The binder covers a patch of β-strands, a neighbouring loop and a helical stretch on UPF0298 protein SSU05_1549 from Streptococcus suis. The binder has 72 residues in three helices, with helix 2 making most of the starting contacts.

Target sequence: MFEKKNRTCLTVYLHYNRDARKLSQYGDIVYHSKRLQYVLVYMDQELVKATILKLKKERFVKKVVPSYIKELDQNFVGNLWRDEEPSVVG

Starting binder: SFEERMFKLLDEAEKLVDEIEKIKDEDEKFKKLRNLNIKVHEYKAKAKDYESEKLIKKIDKIIKRMDKVLDN

The two are predicted to dock like this:
């Protein structure tokens, strides 16, 4: 049983918090920030690309952002601040 | 190791909360705090998969600090 590795989050921004329940079909909802109107959906890494494409077509979804947690953690010194600033360039 | 890297990341996250609290531009402050909040909750998901109570406790302290800043 090694399924615990190679999982990642998608950050899904919502127009309305009430639509958060619609995201449970895509993965595990590990956090919902009502104040900031986003949901973290946790899933197998191999499902990420397909899920992003599906969510971008959903009207209830405002924006979807992938996570960099594993790759960026190795070069993390300073990246935490930069990832917050602009685009995802890093 | 995973735990050592995570503890280092959490120390940096705590320092970033301190820095963010000092930001004068409210739009910049809110944007940076939101992004940090997202990453810290991702860390919590990973810590739960790893089943590390030490990591979860430290993460929860950071979450409480961020929630306090967001309250303003």
């Amino acid at each position: 049983m090694f399924e615990k590795k190679n999982r990642t989050c998608l950050t899904v921004y919502l127009h309305y918090n009430r639509d958060a329940r619609k995201l449970s079909q895509y993965g595990d909802i590990v956090y919902h920030s009502k104040r900031l109107q986003y949901v973290l959906v946790y899933m197998d890494q191999e499902l990420v690309k397909a899920t992003i494409l599906k969510l971008k077509k959903e009207r209830f979804v405002k924006k979807v952002v992938p996570s960099y947690i594993k790759e960026l953690d190795q070069n993390f010194v300073g990246n935490l601040w930069r990832d917050e600033e602009p685009s995802v360039v890093g | 190791s995973f735990e050592e890297r995570m503890f280092k990341l959490l120390d940096e996250a705590e320092k970033l909360v301190d820095e963010i609290e000092k930001i004068k531009d409210e739009d910049e402050k809110f944007k940076k705090l939101r992004n940090l909040n997202i990453k810290v909750h991702e860390y919590k998901a990973k810590a739960k998969d790893y089943e590390s109570e030490k990591l979860i406790k430290k993460i929860d302290k950071i979450i409480k600090r961020m929630d306090k800043v967001l309250d303003n």

All structures and binding effects described here are calculated, and none is measured. Substitutions are always in the binder, and three-letter names denote target residues unless marked otherwise.

## Design 1: position 42

Glutamate 42 to glutamine alters a helix 2 residue that touches Cys9 and Leu40 and hydrogen-bonds to Ser67. The substitution is predicted to be neutral and is not kept. In a shifted pose, the amide adds hydrogen bonds to Thr11 and the Tyr68 backbone, without net benefit.

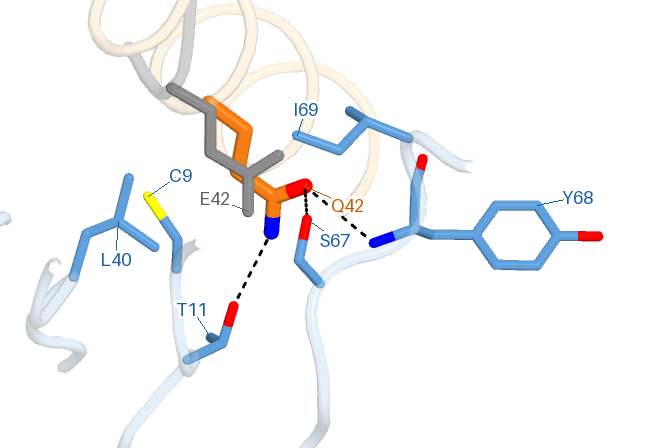
Glutamate 42 to glutamine near Thr11, Ser67 and Tyr68, with the old side chain gray, the new one orange and target residues blue. These views use one predicted model apiece and draw its polar contacts as dashes; only those that persist from model to model count as bonds in the text.

## Design 2: positions 5, 34, 37 and 39

This design combines arginine 5 to tyrosine, arginine 34 to glutamine, asparagine 37 to aspartate and lysine 39 to methionine. Originally, position 5 on helix 1 grazes Asp73, 34 and 37 touch Leu36, 37 hydrogen-bonds to Tyr38, and 39 meets Leu80. Predicted affinity is about the same, so the starting binder remains the current lead. The tyrosine engages Gln74, Val77 and Gly78 and the methionine reaches Trp81, but the shifted helix 2 loses packing against Cys9 and Tyr42, perhaps cancelling these gains.

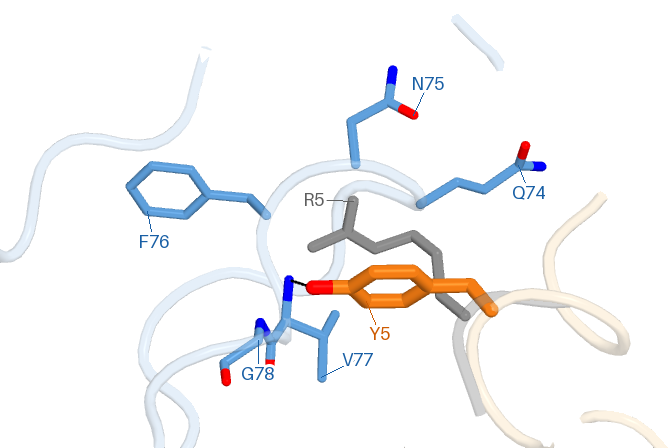
Arginine 5 to tyrosine near Gln74, Val77 and Gly78, with the old binder superposed on the new pose.

## Design 3: positions 39, 42 and 45

Lysine 39 to methionine, glutamate 42 to glutamine and alanine 45 to valine replace residues facing Leu80, the Ser67 region and the Val30/Tyr42 pair, respectively. The modelled interface improves, and this becomes the current lead. Methionine lies against Tyr68, glutamine hydrogen-bonds to Thr11 and Ser67, and valine additionally reaches Cys9. Better hydrophobic filling is plausible, although no single substitution can be credited.

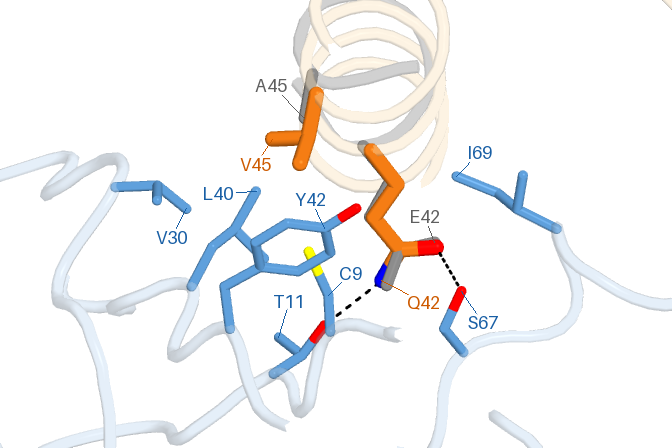
Glutamate 42 to glutamine and alanine 45 to valine near Cys9, Thr11, Val30 and Ser67.

## Design 4: positions 12, 37 and 39

Glutamate 12 to lysine, at a site now without steady contact, accompanies asparagine 37 to histidine beside Leu36 and Tyr38, and methionine 39 to arginine beside Tyr68. The combination is disfavored by the calculation and dropped. Histidine adds Tyr31 and arginine pairs with Glu71, but the pose shifts and binder Asp71 loses its salt bridge to Arg35. The new contacts may not repay those lost.

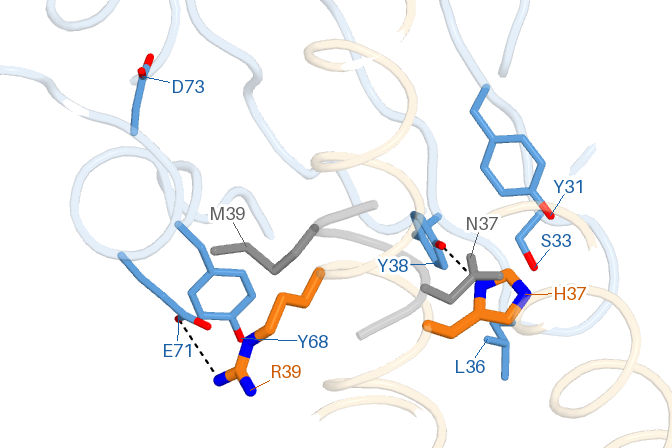
Asparagine 37 to histidine and methionine 39 to arginine near Tyr31, Tyr38, Tyr68 and Glu71.

## Design 5: position 45

Valine 45 to tyrosine enlarges the side chain lying among Cys9, Val30 and Tyr42. This design is predicted to bind worse, so valine stays. The tyrosine touches Tyr31 and hydrogen-bonds to the Val30 backbone but leaves Cys9, while binder Asp49 loses its hydrogen bond to Tyr42. The site probably suits a compact group.

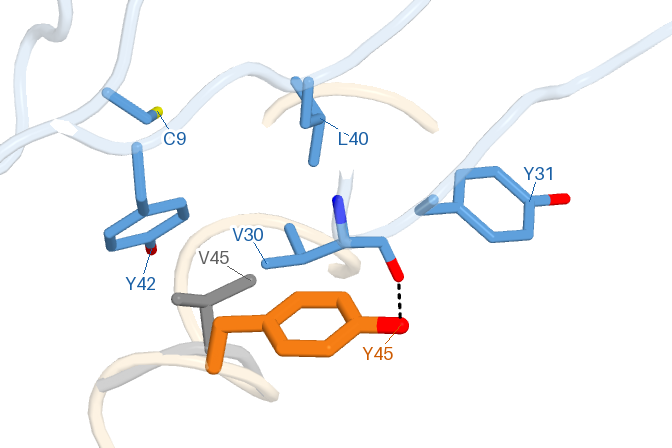
Valine 45 to tyrosine near Cys9, Val30, Tyr31 and Tyr42.

## Design 6: position 42

Glutamine 42 to phenylalanine replaces an amide that hydrogen-bonds to Thr11 and Ser67 and touches Leu40 and Ile69. Predicted affinity is higher, making this the current lead. The binder repositions, with the ring against Thr8, Cys9, Ser67, Tyr68 and Ile69. Broad packing apparently can outweigh hydrogen bonding here.

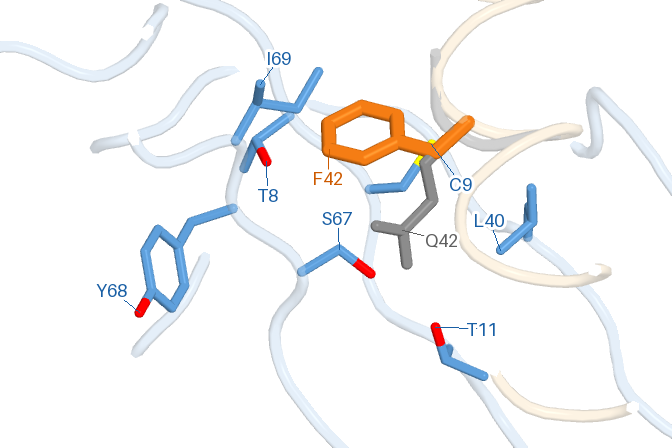
Glutamine 42 to phenylalanine near Thr8, Cys9, Tyr68 and Ile69.

## Design 7: positions 34, 42 and 46

The substitutions are arginine 34 to isoleucine, phenylalanine 42 to leucine and lysine 46 to phenylalanine. The old residues respectively touch Leu36, span Cys9 and Ile69, and hydrogen-bond to the Arg7 backbone. The set is predicted to be strongly deleterious and is discarded. No reliable binding geometry emerges, so contacts cannot identify the cause.

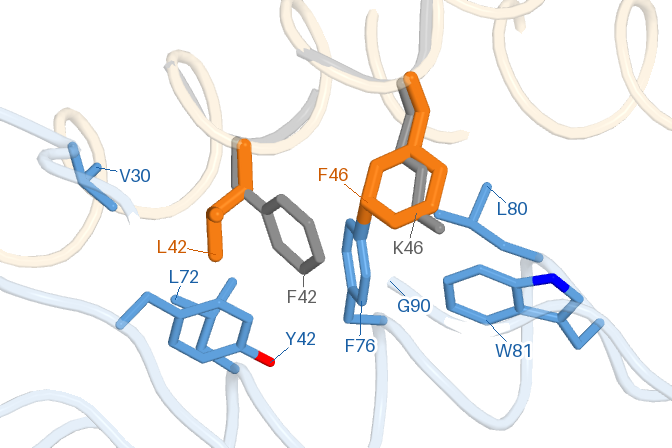
Phenylalanine 42 to leucine and lysine 46 to phenylalanine, with Val30, Tyr42 and Phe76 drawn and the old binder superposed on the new pose.

## Design 8: positions 6, 38 and 42

Phenylalanine 42 to leucine now joins methionine 6 to tyrosine and isoleucine 38 to glutamine. Position 6 has no steady partner, whereas the isoleucine rests on Thr11, Tyr13 and Tyr38. Predicted affinity is far lower, and the current lead stands. Again the binder cannot be placed with confidence. The leucine shared with design 7 is a suspect, but neither design isolates it.

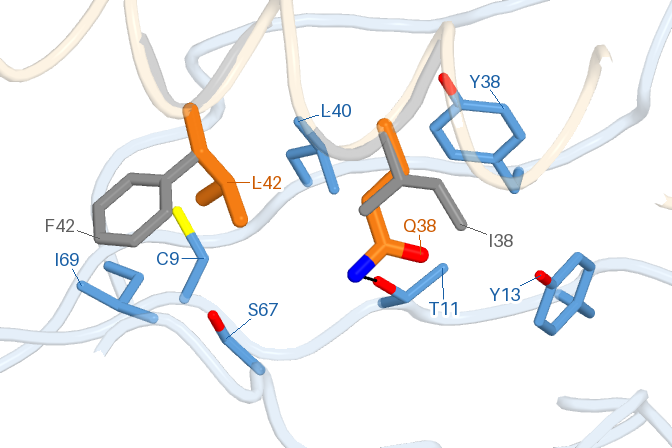
Isoleucine 38 to glutamine and phenylalanine 42 to leucine, with Thr11, Tyr38 and Leu40 drawn and the old binder superposed on the new pose.

## Design 9: positions 5, 34, 38 and 42

Arginine 5 to tyrosine, arginine 34 to glutamine, isoleucine 38 to proline and phenylalanine 42 to glutamine enter together. Beforehand, 5 lacks a steady partner, 34 touches Leu36, 38 covers Thr11, Tyr13 and Tyr38, and 42 spans Cys9 and Ile69. The design is favored by the calculation and becomes the current lead.

In the shifted pose, the tyrosine meets Glu71 and Leu72. Binder Gln34 hydrogen-bonds to the Leu36 backbone and, through its own backbone, to Tyr13. Proline retains Thr11 and Tyr38, while binder Gln42 bonds to Thr11, Ser67 and the Tyr68 backbone. Proline usually strains a helix, but the added hydrogen bonds and packing may compensate.

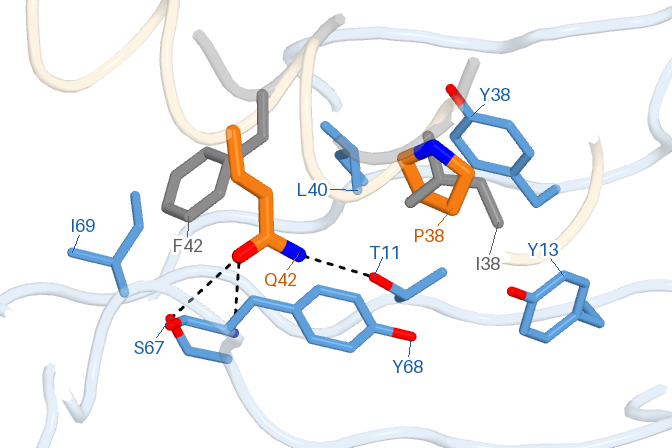
Phenylalanine 42 to glutamine and isoleucine 38 to proline near Thr11, Tyr38, Ser67 and Tyr68.

## Design 10: positions 34, 37 and 38

Glutamine 34 to arginine, asparagine 37 to aspartate and proline 38 to threonine alter the turn covering Thr11, Tyr13, Leu36 and Tyr38. Predicted binding hardly changes, and none is retained. The pose moves and arginine forms a salt bridge with Glu84, possibly offsetting the loss of the glutamine's hydrogen bonds.

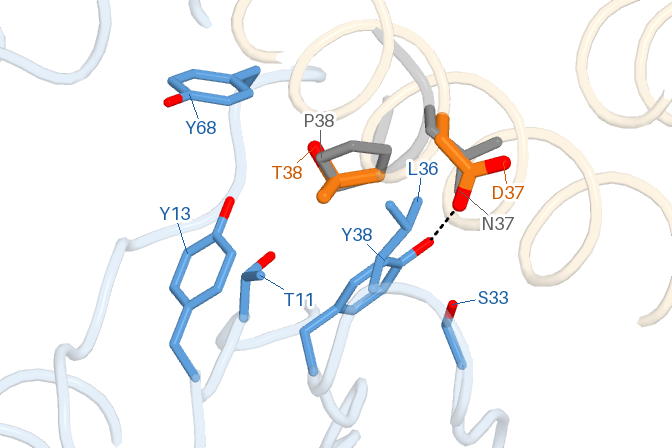
Asparagine 37 to aspartate and proline 38 to threonine near Thr11, Leu36 and Tyr38, with the old binder superposed on the new pose.

## Design 11: positions 37, 38, 39 and 42

This design carries asparagine 37 to histidine, proline 38 to threonine, methionine 39 to lysine and glutamine 42 to glutamate. The first two old residues contact Tyr38, and the other two Tyr68. The modelled interface deteriorates sharply, and the set is rejected. Many contacts persist, but position 42 loses its Thr11 hydrogen bond and binder Tyr5 and Leu9 leave Leu72. Partly burying two new charges may be costly in this setting, although glutamate and glutamine are comparable in design 1.

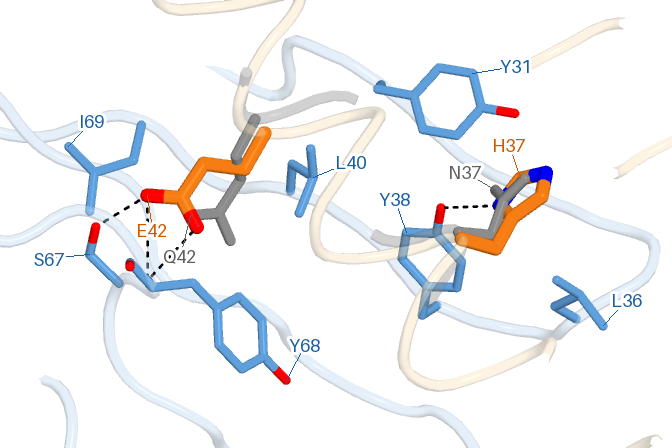
Glutamine 42 to glutamate and asparagine 37 to histidine near Tyr31, Tyr38, Ser67 and Tyr68.

## Design 12: position 8

Lysine 8 to alanine shortens a helix 1 residue with no persistent target contact. It is predicted to be neutral and is not adopted. Alanine also lacks a partner, which probably explains the indifference.

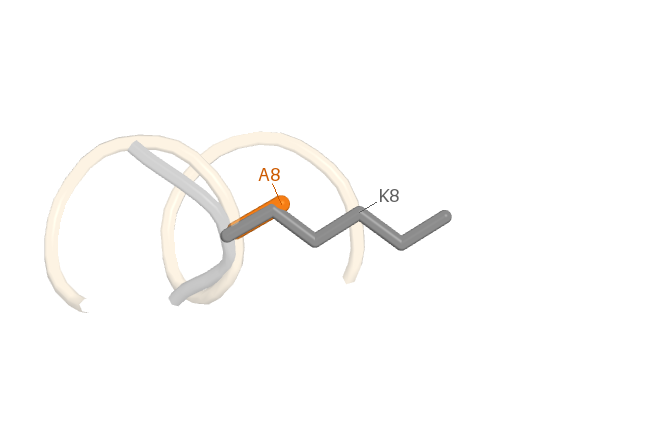
Lysine 8 to alanine, with no target residue near enough to draw.

## Design 13: positions 5, 34, 37 and 38

Tyrosine 5 to arginine changes the residue against Glu71 and Leu72, while glutamine 34 to arginine, asparagine 37 to aspartate and proline 38 to isoleucine change the turn over Leu36 and Tyr38. The result is predicted to bind worse and is set aside. Isoleucine adds Tyr13, but binder Arg5 only brushes Glu71 and Gln74, and position 34 loses its hydrogen bonds. Either loss could contribute.

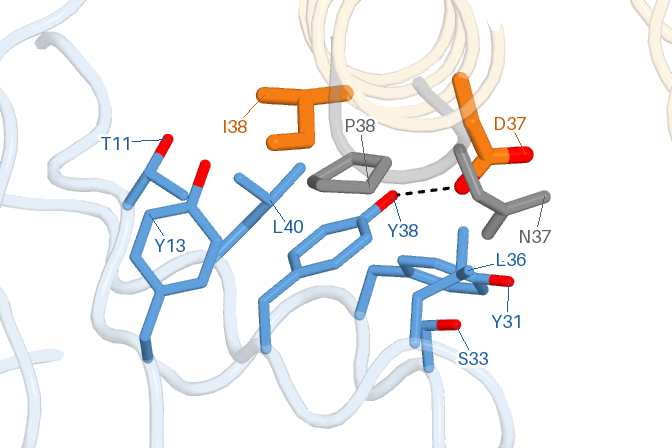
Asparagine 37 to aspartate and proline 38 to isoleucine near Thr11, Tyr13, Leu36 and Tyr38.

## Design 14: position 37

Asparagine 37 to aspartate alone replaces a residue that touches Leu36 and Tyr38 and hydrogen-bonds to the latter. Predicted affinity is slightly higher, and this becomes the current lead. Aspartate preserves those contacts and adds a hydrogen bond from its backbone to Tyr38. Its carboxylate may also be a better acceptor for the tyrosine hydroxyl.

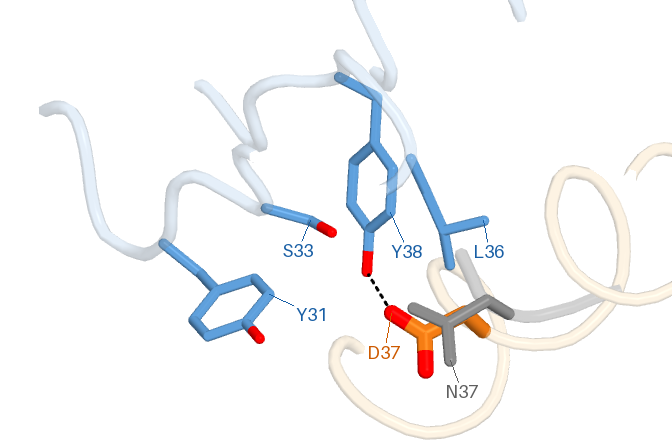
Asparagine 37 to aspartate near Leu36 and Tyr38.

## Design 15: position 41

Histidine 41 to tyrosine exchanges a ring that lies against Tyr31 and hydrogen-bonds to it. The calculation shows no clear preference, so histidine stays. Tyrosine makes both interactions too, suggesting that either polar ring serves.

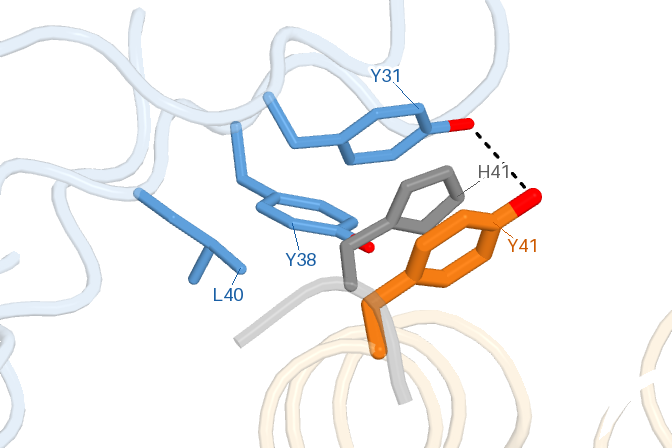
Histidine 41 to tyrosine near Tyr31, Tyr38 and Leu40.

## What the predictions favor

Design 14 is the best overall and is predicted to bind far better than the starting binder, with a confidently modelled interface. Its new binder residues are Tyr5, Gln34, Asp37, Pro38, Met39, Gln42 and Val45.

Final binder: SFEEYMFKLLDEAEKLVDEIEKIKDEDEKFKKLQNLDPMVHQYKVKAKDYESEKLIKKIDKIIKRMDKVLDN

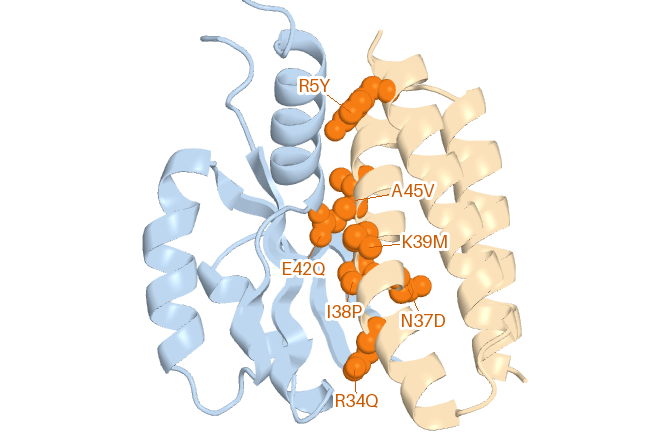
The final complex, with the target pale blue, the binder pale orange and side chains that differ from the start as orange spheres.

Helix 2 carries the interface. The predictions favor hydrogen-bonding residues beside Leu36 and Tyr38 (glutamine at 34 and, slightly, aspartate at 37) and accept either histidine or tyrosine at 41 against Tyr31. Nonpolar side chains accompany them: proline at 38 over Thr11, methionine at 39 on Tyr68 and valine at 45 on Tyr42. Position 42 accommodates a hydrogen-bonding glutamine or a broadly packing phenylalanine. On the flanks, binder Tyr5 and Leu9 cover Leu72, and binder Asp67 and Asp71 pair with Arg35. The gains involving positions 5, 34, 38, 39 and 45 come only from combined substitutions.

The predictions argue against a bulky ring at 45. Less certainly, they warn against leucine at 42 and histidine at 37, each of which appears only in disfavored combinations.